How does a nanobody grip a surface that is both oily and acidic? The target, a polymerase beta domain protein from the unclassified Parcubacteria group, presents a helix with exposed hydrophobic side chains, while aspartates dot the helix and the neighbouring strands and loops. A binder must cover the oily patch and accommodate those charges.

Target: MEGNMTIAQQLSLDRKMHEAIVIFKRLLRGALHGNLVEIKLFGSRAKGAARADSDFDFLILVKRVTPAVKDQVIDISTRILLDYSLDFTTIIHSEKEYREARKLPTVFSQLVERHSIII

Starting nanobody: QVQLVESGGGLVQAGGSLRLSCAASGFTSGYVAMAWYRQAPGKEREWVAAIWSKGGSTRYADSVKGRFTISRDNAKNTVYLQMNSLKPEDTAVYYCNVVIRPSPYRLGQYWGQGTQVTVSA

Folding the sequences together gives this model.
Amino acid sequence: MEGNMTIAQQLSLDRKMHEAIVIFKRLLRGALHGNLVEIKLFGSRAKGAARADSDFDFLILVKRVTPAVKDQVIDISTRILLDYSLDFTTIIHSEKEYREARKLPTVFSQLVERHSIII
Amino acid sequence: QVQLVESGGGLVQAGGSLRLSCAASGFTSGYVAMAWYRQAPGKEREWVAAIWSKGGSTRYADSVKGRFTISRDNAKNTVYLQMNSLKPEDTAVYYCNVVIRPSPYRLGQYWGQGTQVTVSA
Repeated sequence: MEGNMTIAQQLSLDRKMHEAIVIFKRLLRGALHGNLVEIKLFGSRAKGAARADSDFDFLILVKRVTPAVKDQVIDISTRILLDYSLDFTTIIHSEKEYREARKLPTVFSQLVERHSIII
Repeated sequence: QVQLVESGGGLVQAGGSLRLSCAASGFTSGYVAMAWYRQAPGKEREWVAAIWSKGGSTRYADSVKGRFTISRDNAKNTVYLQMNSLKPEDTAVYYCNVVIRPSPYRLGQYWGQGTQVTVSA
């Protein structure tokens, strides 16, 4: 806990949004287990430029990307959409793929590197 | 164009049963999940049940677990809500909803017009 600030305090989230992120993280940890490396929030929410109706953009880093992982992430984001009416946009990469991409100035690496928050 | 048509609503006595249907059309690439919501007068719309396209897994709101069953007929692109042991508290307009994936990382929702369910004491 860096300085005891919560993710909600860092991002100025209302209660519904914070609860949704907590549930999202918990569901991903349960479904992906040891395959899950890290979850990063990026885009307008991470930059502090979000409107109230802005989407949440997440990068999900895993050890291995498989069709089952993709299905599980879609199922979880769909559950968040149904329960909270929040659009959690997700992009999945392997940790190795992401590290190699960071060495090159791709559109994706530039979108994530500037302002992302580990959740 | 995505279209959802609900049917099967009506008036029923407490303890009774109804089966709702939702016929869906207009998906070019299929759907992620289909769901039922309900809205009672003066209340916010609430999620009731969902069924996922892959695997057919289901999920229910706590208030309806054990009483309601969501199912599907893929040949007809139709989702059903079997409602048993109905209570006056279940009185609401029931809406069908479909979740689709219009892009690699976005989800979209589409709604039907709703069907009225009234449960008398």

All structures and effects here come from a structural model: they are plausible predictions, unconfirmed by experiment. Numbering is sequential along each chain, with no antibody scheme. Each design makes swaps in the parent, the best nanobody so far.

## Design 1

Binder R101, in CDR3, rests against target I74. What does R101->S do?

Result: The ranking hardly moves, and the parent stays. Serine only grazes I74, and binder V99 loses target L82, but binder Y105 gains a backbone hydrogen bond with target T90. The I74 contact seems dispensable here.

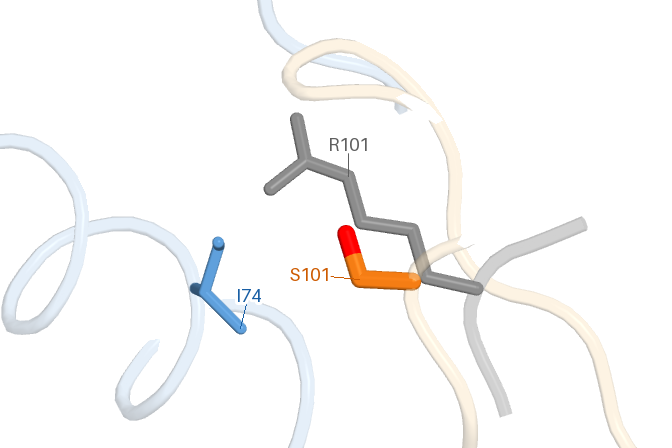
R101->S beside target I74, with the old side chain gray, the new one orange and target residues blue. Each close-up shows one of several predicted models, with close polar atoms joined by dashes; a bond that most other predictions lack is treated as absent in the text.

## Design 2

In CDR3, V99 touches target T78, L81 and L82, Y105 touches target I91, and Q109 touches target L81. How does V99->L + Y105->F + Q109->R fare?

Result: It ranks far worse, with no reliable pose, and is dropped. Leucine might crowd the helix, but the three effects cannot be separated.

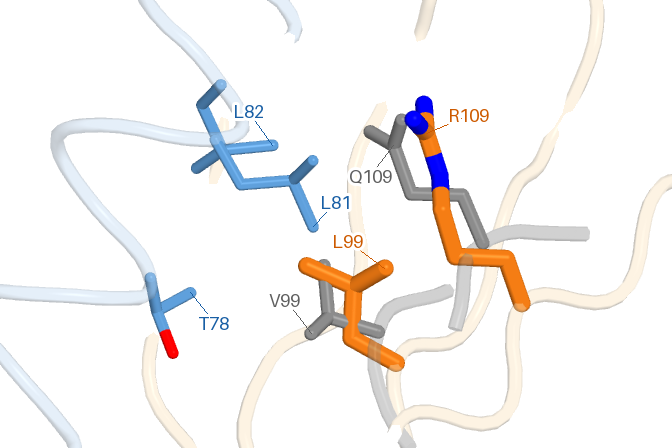
V99->L and Q109->R near target T78, L81 and L82.

## Design 3

Binder R59, in CDR2, forms a salt bridge with target D83 but lies against the like-charged target R79. What follows from R59->V?

Result: The swap is predicted to diminish binding sharply and is discarded. The model cannot place the nanobody confidently. The salt bridge and long side chain probably outweigh any repulsion.

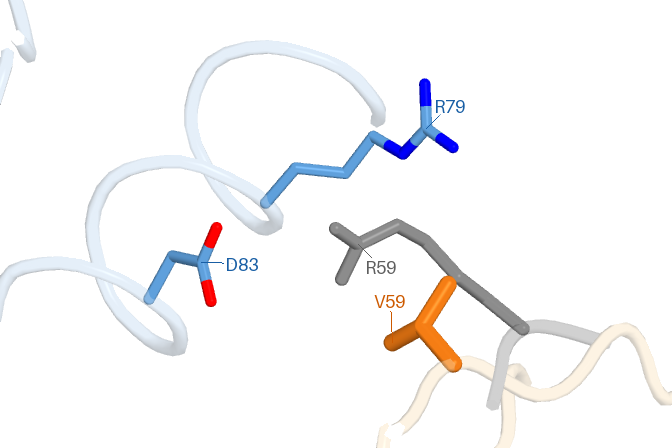
R59->V beside target R79 and D83.

## Design 4

In CDR3, N97 grazes target L82, Y105 meets target I91, and L107 covers target S77, T78 and L81. What about N97->G + Y105->G + L107->W?

Result: This is a much poorer predicted binder, lacking a dependable pose, so the parent stays. Tryptophan may be too bulky, or the glycines may loosen the loop.

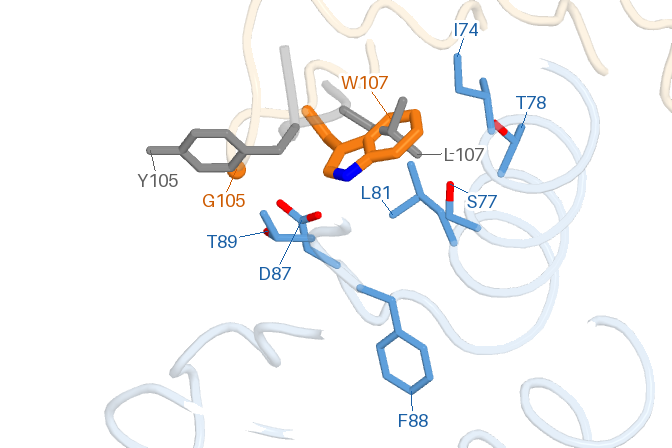
L107->W and Y105->G, overlaid on the parent's pose, near target S77, T78, L81 and T89.

## Design 5

Binder R59 pairs with target D83, while binder L107 and Q109 share target L81. How does R59->V + L107->W + Q109->Y compare?

Result: It underperforms badly in silico, finds no settled pose and is set aside. R59->V does as much alone, so the other swaps cannot be judged.

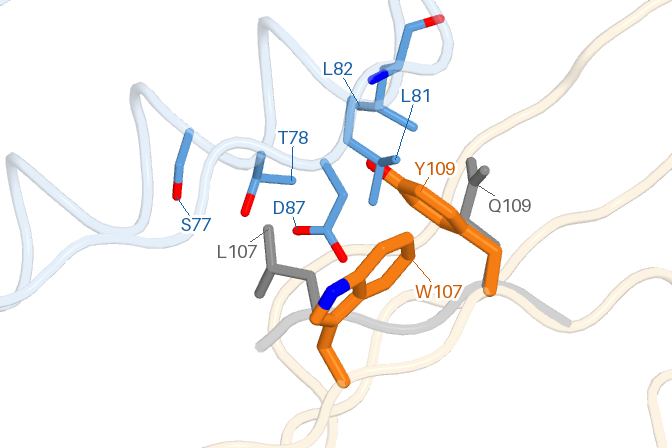
L107->W and Q109->Y, overlaid on the parent's pose, near target S77, T78, L81 and L82.

## Design 6

Binder R101 contacts target I74, and binder Y105 contacts target I91. What comes of R101->K + Y105->W?

Result: Predicted binding is essentially unchanged, and the parent remains. Lysine keeps the I74 contact, while tryptophan lies against target T89 instead. Both positions appear to allow some variation.

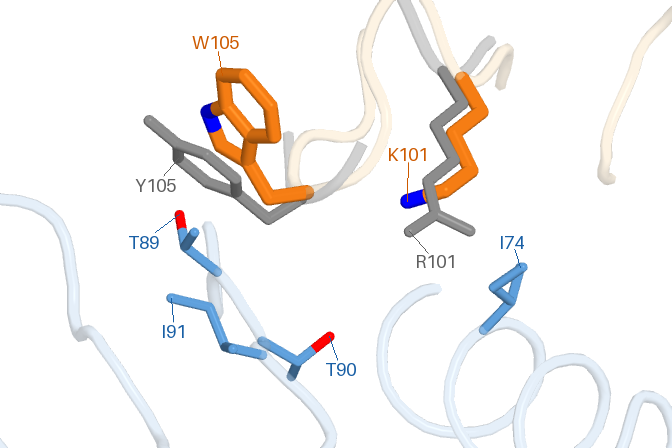
Y105->W and R101->K near target I74, T89 and I91.

## Design 7

Binder Q109 leans on target L81. What does Q109->R do alone?

Result: It is predicted to boost binding and becomes the parent. Arginine still touches L81 and adds hydrogen bonds to that residue's backbone and to target S85, probably thanks to its longer reach. Design 2's loss therefore likely involves its other swaps.

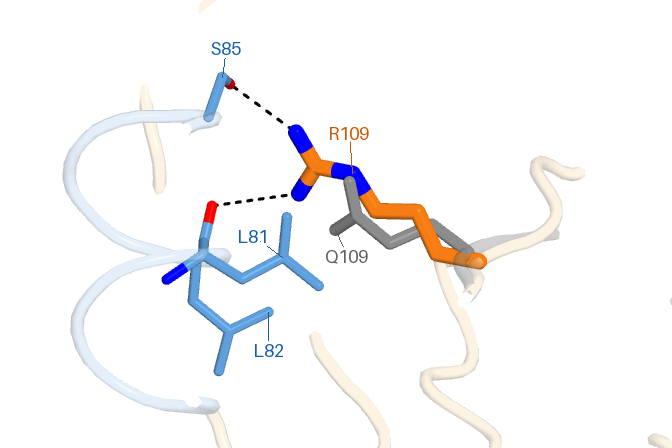
Q109->R beside target L81, L82 and S85.

## Design 8

W52, in CDR2, spans target D75, T78, R79 and L82. Binder Y105 touches target I91, and binder R109 hydrogen bonds to target L81 and S85. How does W52->Y + Y105->L + R109->Y rank?

Result: Far worse, without a trustworthy pose, so it is dropped. A smaller ring at 52 may cover less helix, and tyrosine cannot mimic arginine at 109, but neither cause is isolated.

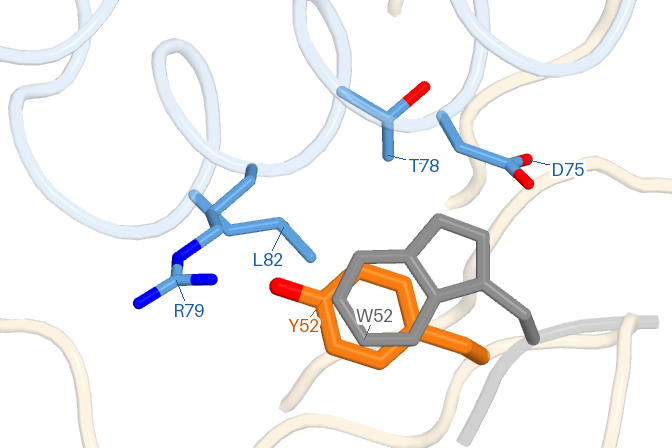
W52->Y beside target D75, T78, R79 and L82.

## Design 9

Binder L107 sits on target S77, T78 and L81, with target D87 nearby. What is the effect of L107->R?

Result: By the model, this design is less likely to bind, and leucine stays. Arginine gains a salt bridge with D87 and hydrogen bonds to target S77, T78 and the F88 backbone, yet stops packing against T78, while binder V99 loses target L82. The new bonds may not repay the cost of taking a charge out of water.

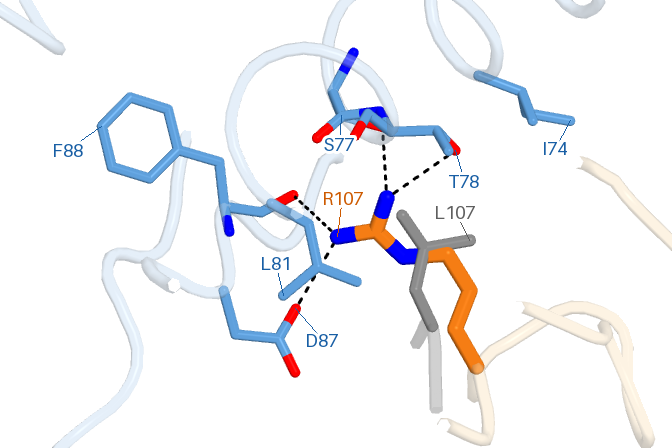
L107->R among target S77, T78, L81, D87 and F88.

## Design 10

Binder R109 lies along target L81, hydrogen bonding to its backbone and to target S85. What happens with R109->F?

Result: Predicted binding falls steeply, no convincing pose emerges, and arginine is kept. Despite the leucine next door, this spot seems to prefer a flexible, polar side chain to a rigid ring.

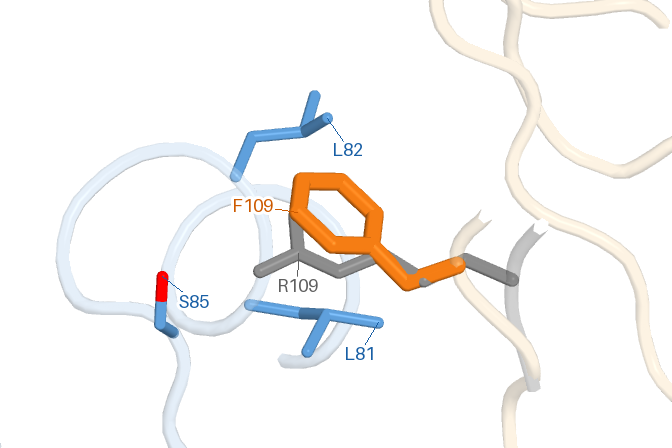
R109->F beside target L81, L82 and S85.

## Design 11

K54, in CDR2, forms a salt bridge with target D71, and binder R101 touches target I74. How does K54->R + R101->P fare?

Result: It outperforms the parent in silico and replaces it. R54 bridges both target D71 and D75 and hydrogen bonds to the D71 backbone, whereas proline makes no lasting contact. Arginine's broad charged tip is a plausible cause, though proline could also help by stiffening CDR3.

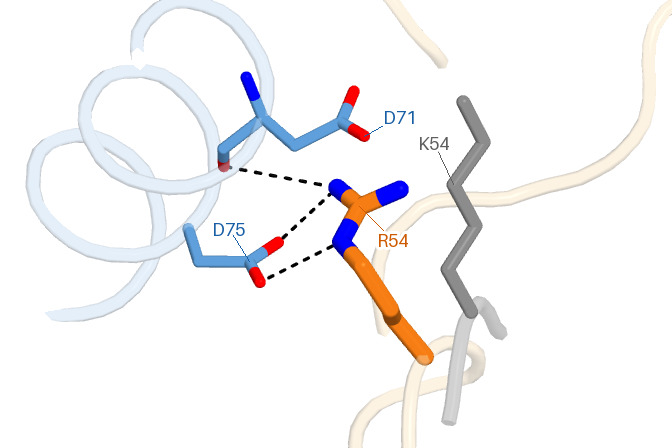
K54->R beside target D71 and D75.

## Design 12

In CDR3, I100 has no regular contact with the target, and Y105 touches target I91. What does I100->V + Y105->R bring?

Result: The pair ranks better and is carried forward. V100 stays off the target, R105 keeps the I91 contact, and binder R106 now packs against target D87. Extra positive charge may suit this acidic surface, but the contacts do not clearly explain the gain.

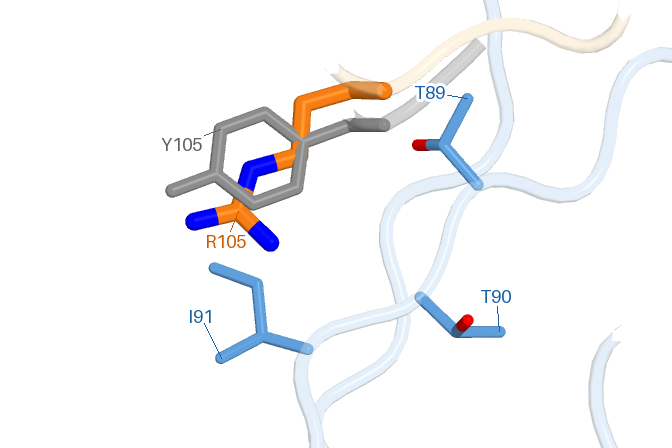
Y105->R beside target T89, T90 and I91.

## Design 13

Binder R106 forms salt bridges with target D55 and D87, binder L107 covers target S77, T78 and L81, and binder R109 now simply rests on L81. What about R106->K + L107->T + R109->K?

Result: The design is far less likely to bind, by the model, has no secure pose and is discarded. Net charge is unchanged, suggesting that shape or hydrophobic cover matters at one or more of these positions.

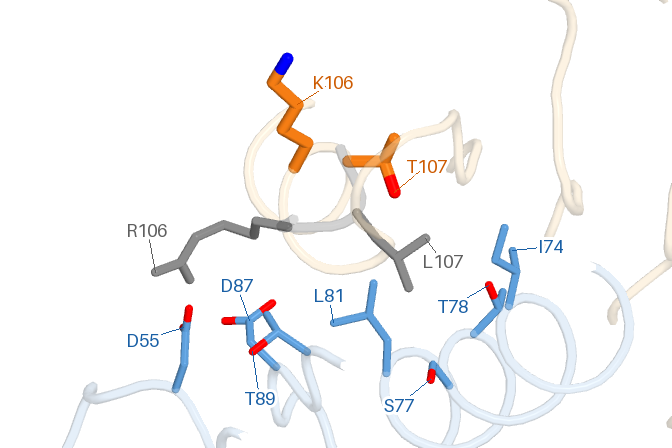
L107->T and R106->K, overlaid on the parent's pose, near target D55, T78, L81 and D87.

## Design 14

Binder R54 engages target D71 and D75, and binder R109 touches target L81. Where does R54->K + R109->Q lead?

Result: To a poorer predicted binder, so both arginines stay. Glutamine still touches L81, but lysine bridges only D71, and binder W52 loses a hydrogen bond to the D75 backbone. Either swap may contribute.

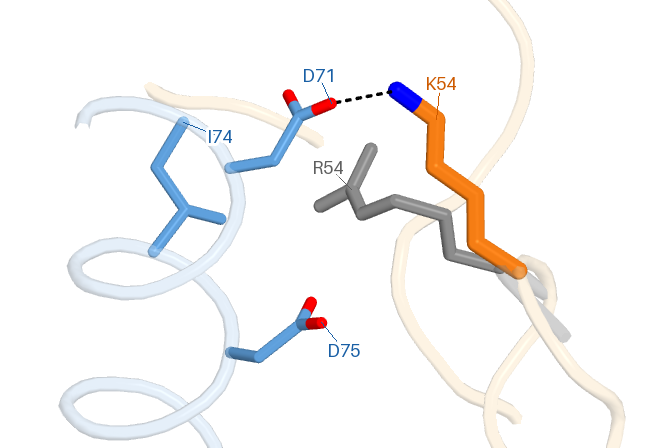
R54->K near target D71, I74 and D75.

## Design 15

Y31 in CDR1 and P101 and P104 in CDR3 make no persistent contact with the target. What does Y31->I + P101->R + P104->G do?

Result: It is a better predicted binder and becomes the parent. R101 takes over the salt bridge to target D71 from binder R54, which keeps target D75 and now touches target Q72. Binder R106 packs against target D55. I31 and G104 remain out of contact. Giving each aspartate its own arginine may help, though no swap is tested alone.

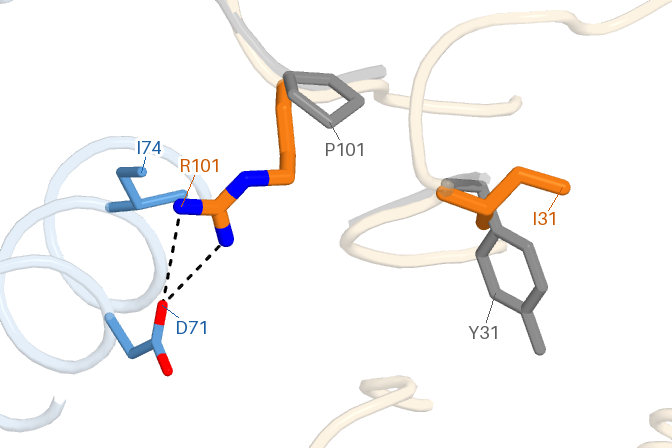
P101->R and Y31->I near target D71 and I74.

## Design 16

V32, in CDR1, touches target I74 and T78, and binder L107 covers target S77, T78 and L81. How does V32->A + L107->A compare?

Result: It ranks far worse and is dropped. The pose shifts: A32 only brushes the helix, A107 loses contact, and binder R54 and R106 lose packing. Alanines are probably too short to seat the nanobody.

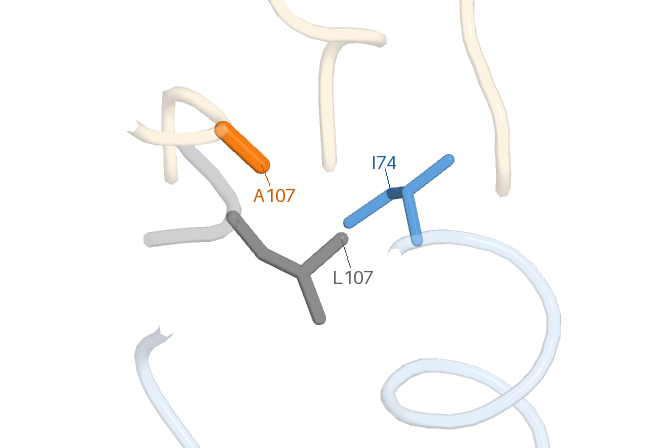
L107->A near target I74, with the parent overlaid on the new pose.

## Design 17

A35, in CDR1, grazes target L82; in CDR3, P102 grazes target I74 and R109 touches target L81. What follows from A35->S + P102->G + R109->Y?

Result: It underperforms heavily in silico, and the parent stays. S35 still grazes L82, Y109 touches L81, and G102 loses contact. Binder R101 gains target I74, but binder L107 loses L81 and binder R106 stops packing on target D87. A looser loop or the ring at 109 may unsettle CDR3.

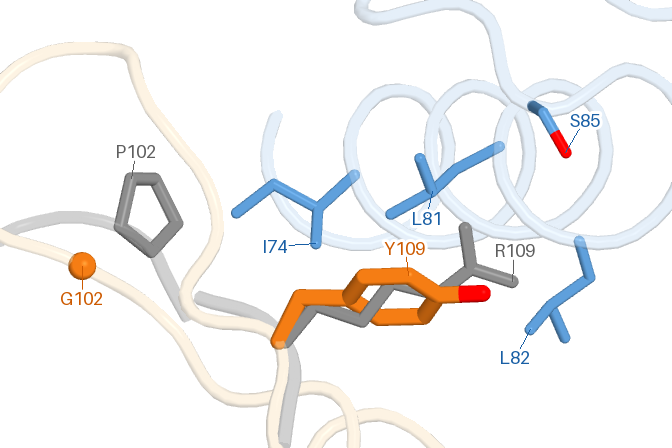
R109->Y and P102->G near target I74, L81, L82 and S85.

## What the predictions favor

Design 15 is the best overall, ranking far better than the start, with a confidently modelled interface. It carries Y31->I + K54->R + I100->V + P104->G + Y105->R + Q109->R.

Final nanobody: QVQLVESGGGLVQAGGSLRLSCAASGFTSGIVAMAWYRQAPGKEREWVAAIWSRGGSTRYADSVKGRFTISRDNAKNTVYLQMNSLKPEDTAVYYCNVVVRPSGRRLGRYWGQGTQVTVSA

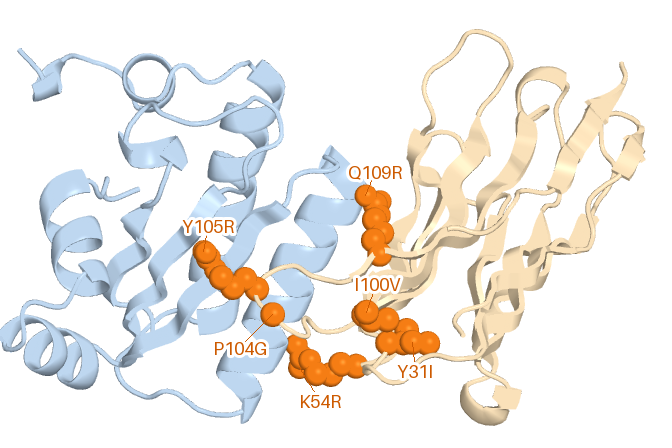
The final complex, with the target pale blue, the binder pale orange and side chains that differ from the start as orange spheres.

The predictions favor a hydrophobic centre ringed by arginines. Binder V32, W52, V99 and L107 cover the target helix around I74, T78, L81 and L82, while framework Y37 hydrogen bonds to the L82 backbone. Around them, binder R54 pairs with target D75, R59 with target D83, R101 with target D71, R105 with target D57, and R106 with target D55 and D87. Binder R109 lies along target L81. Positions 101 and 105 appear the most tolerant.

The model disfavors valine at binder position 59, arginine at 107 and aromatic rings at 109. Enlarging or shrinking the central side chains also looks risky, though those swaps are only tested in combination.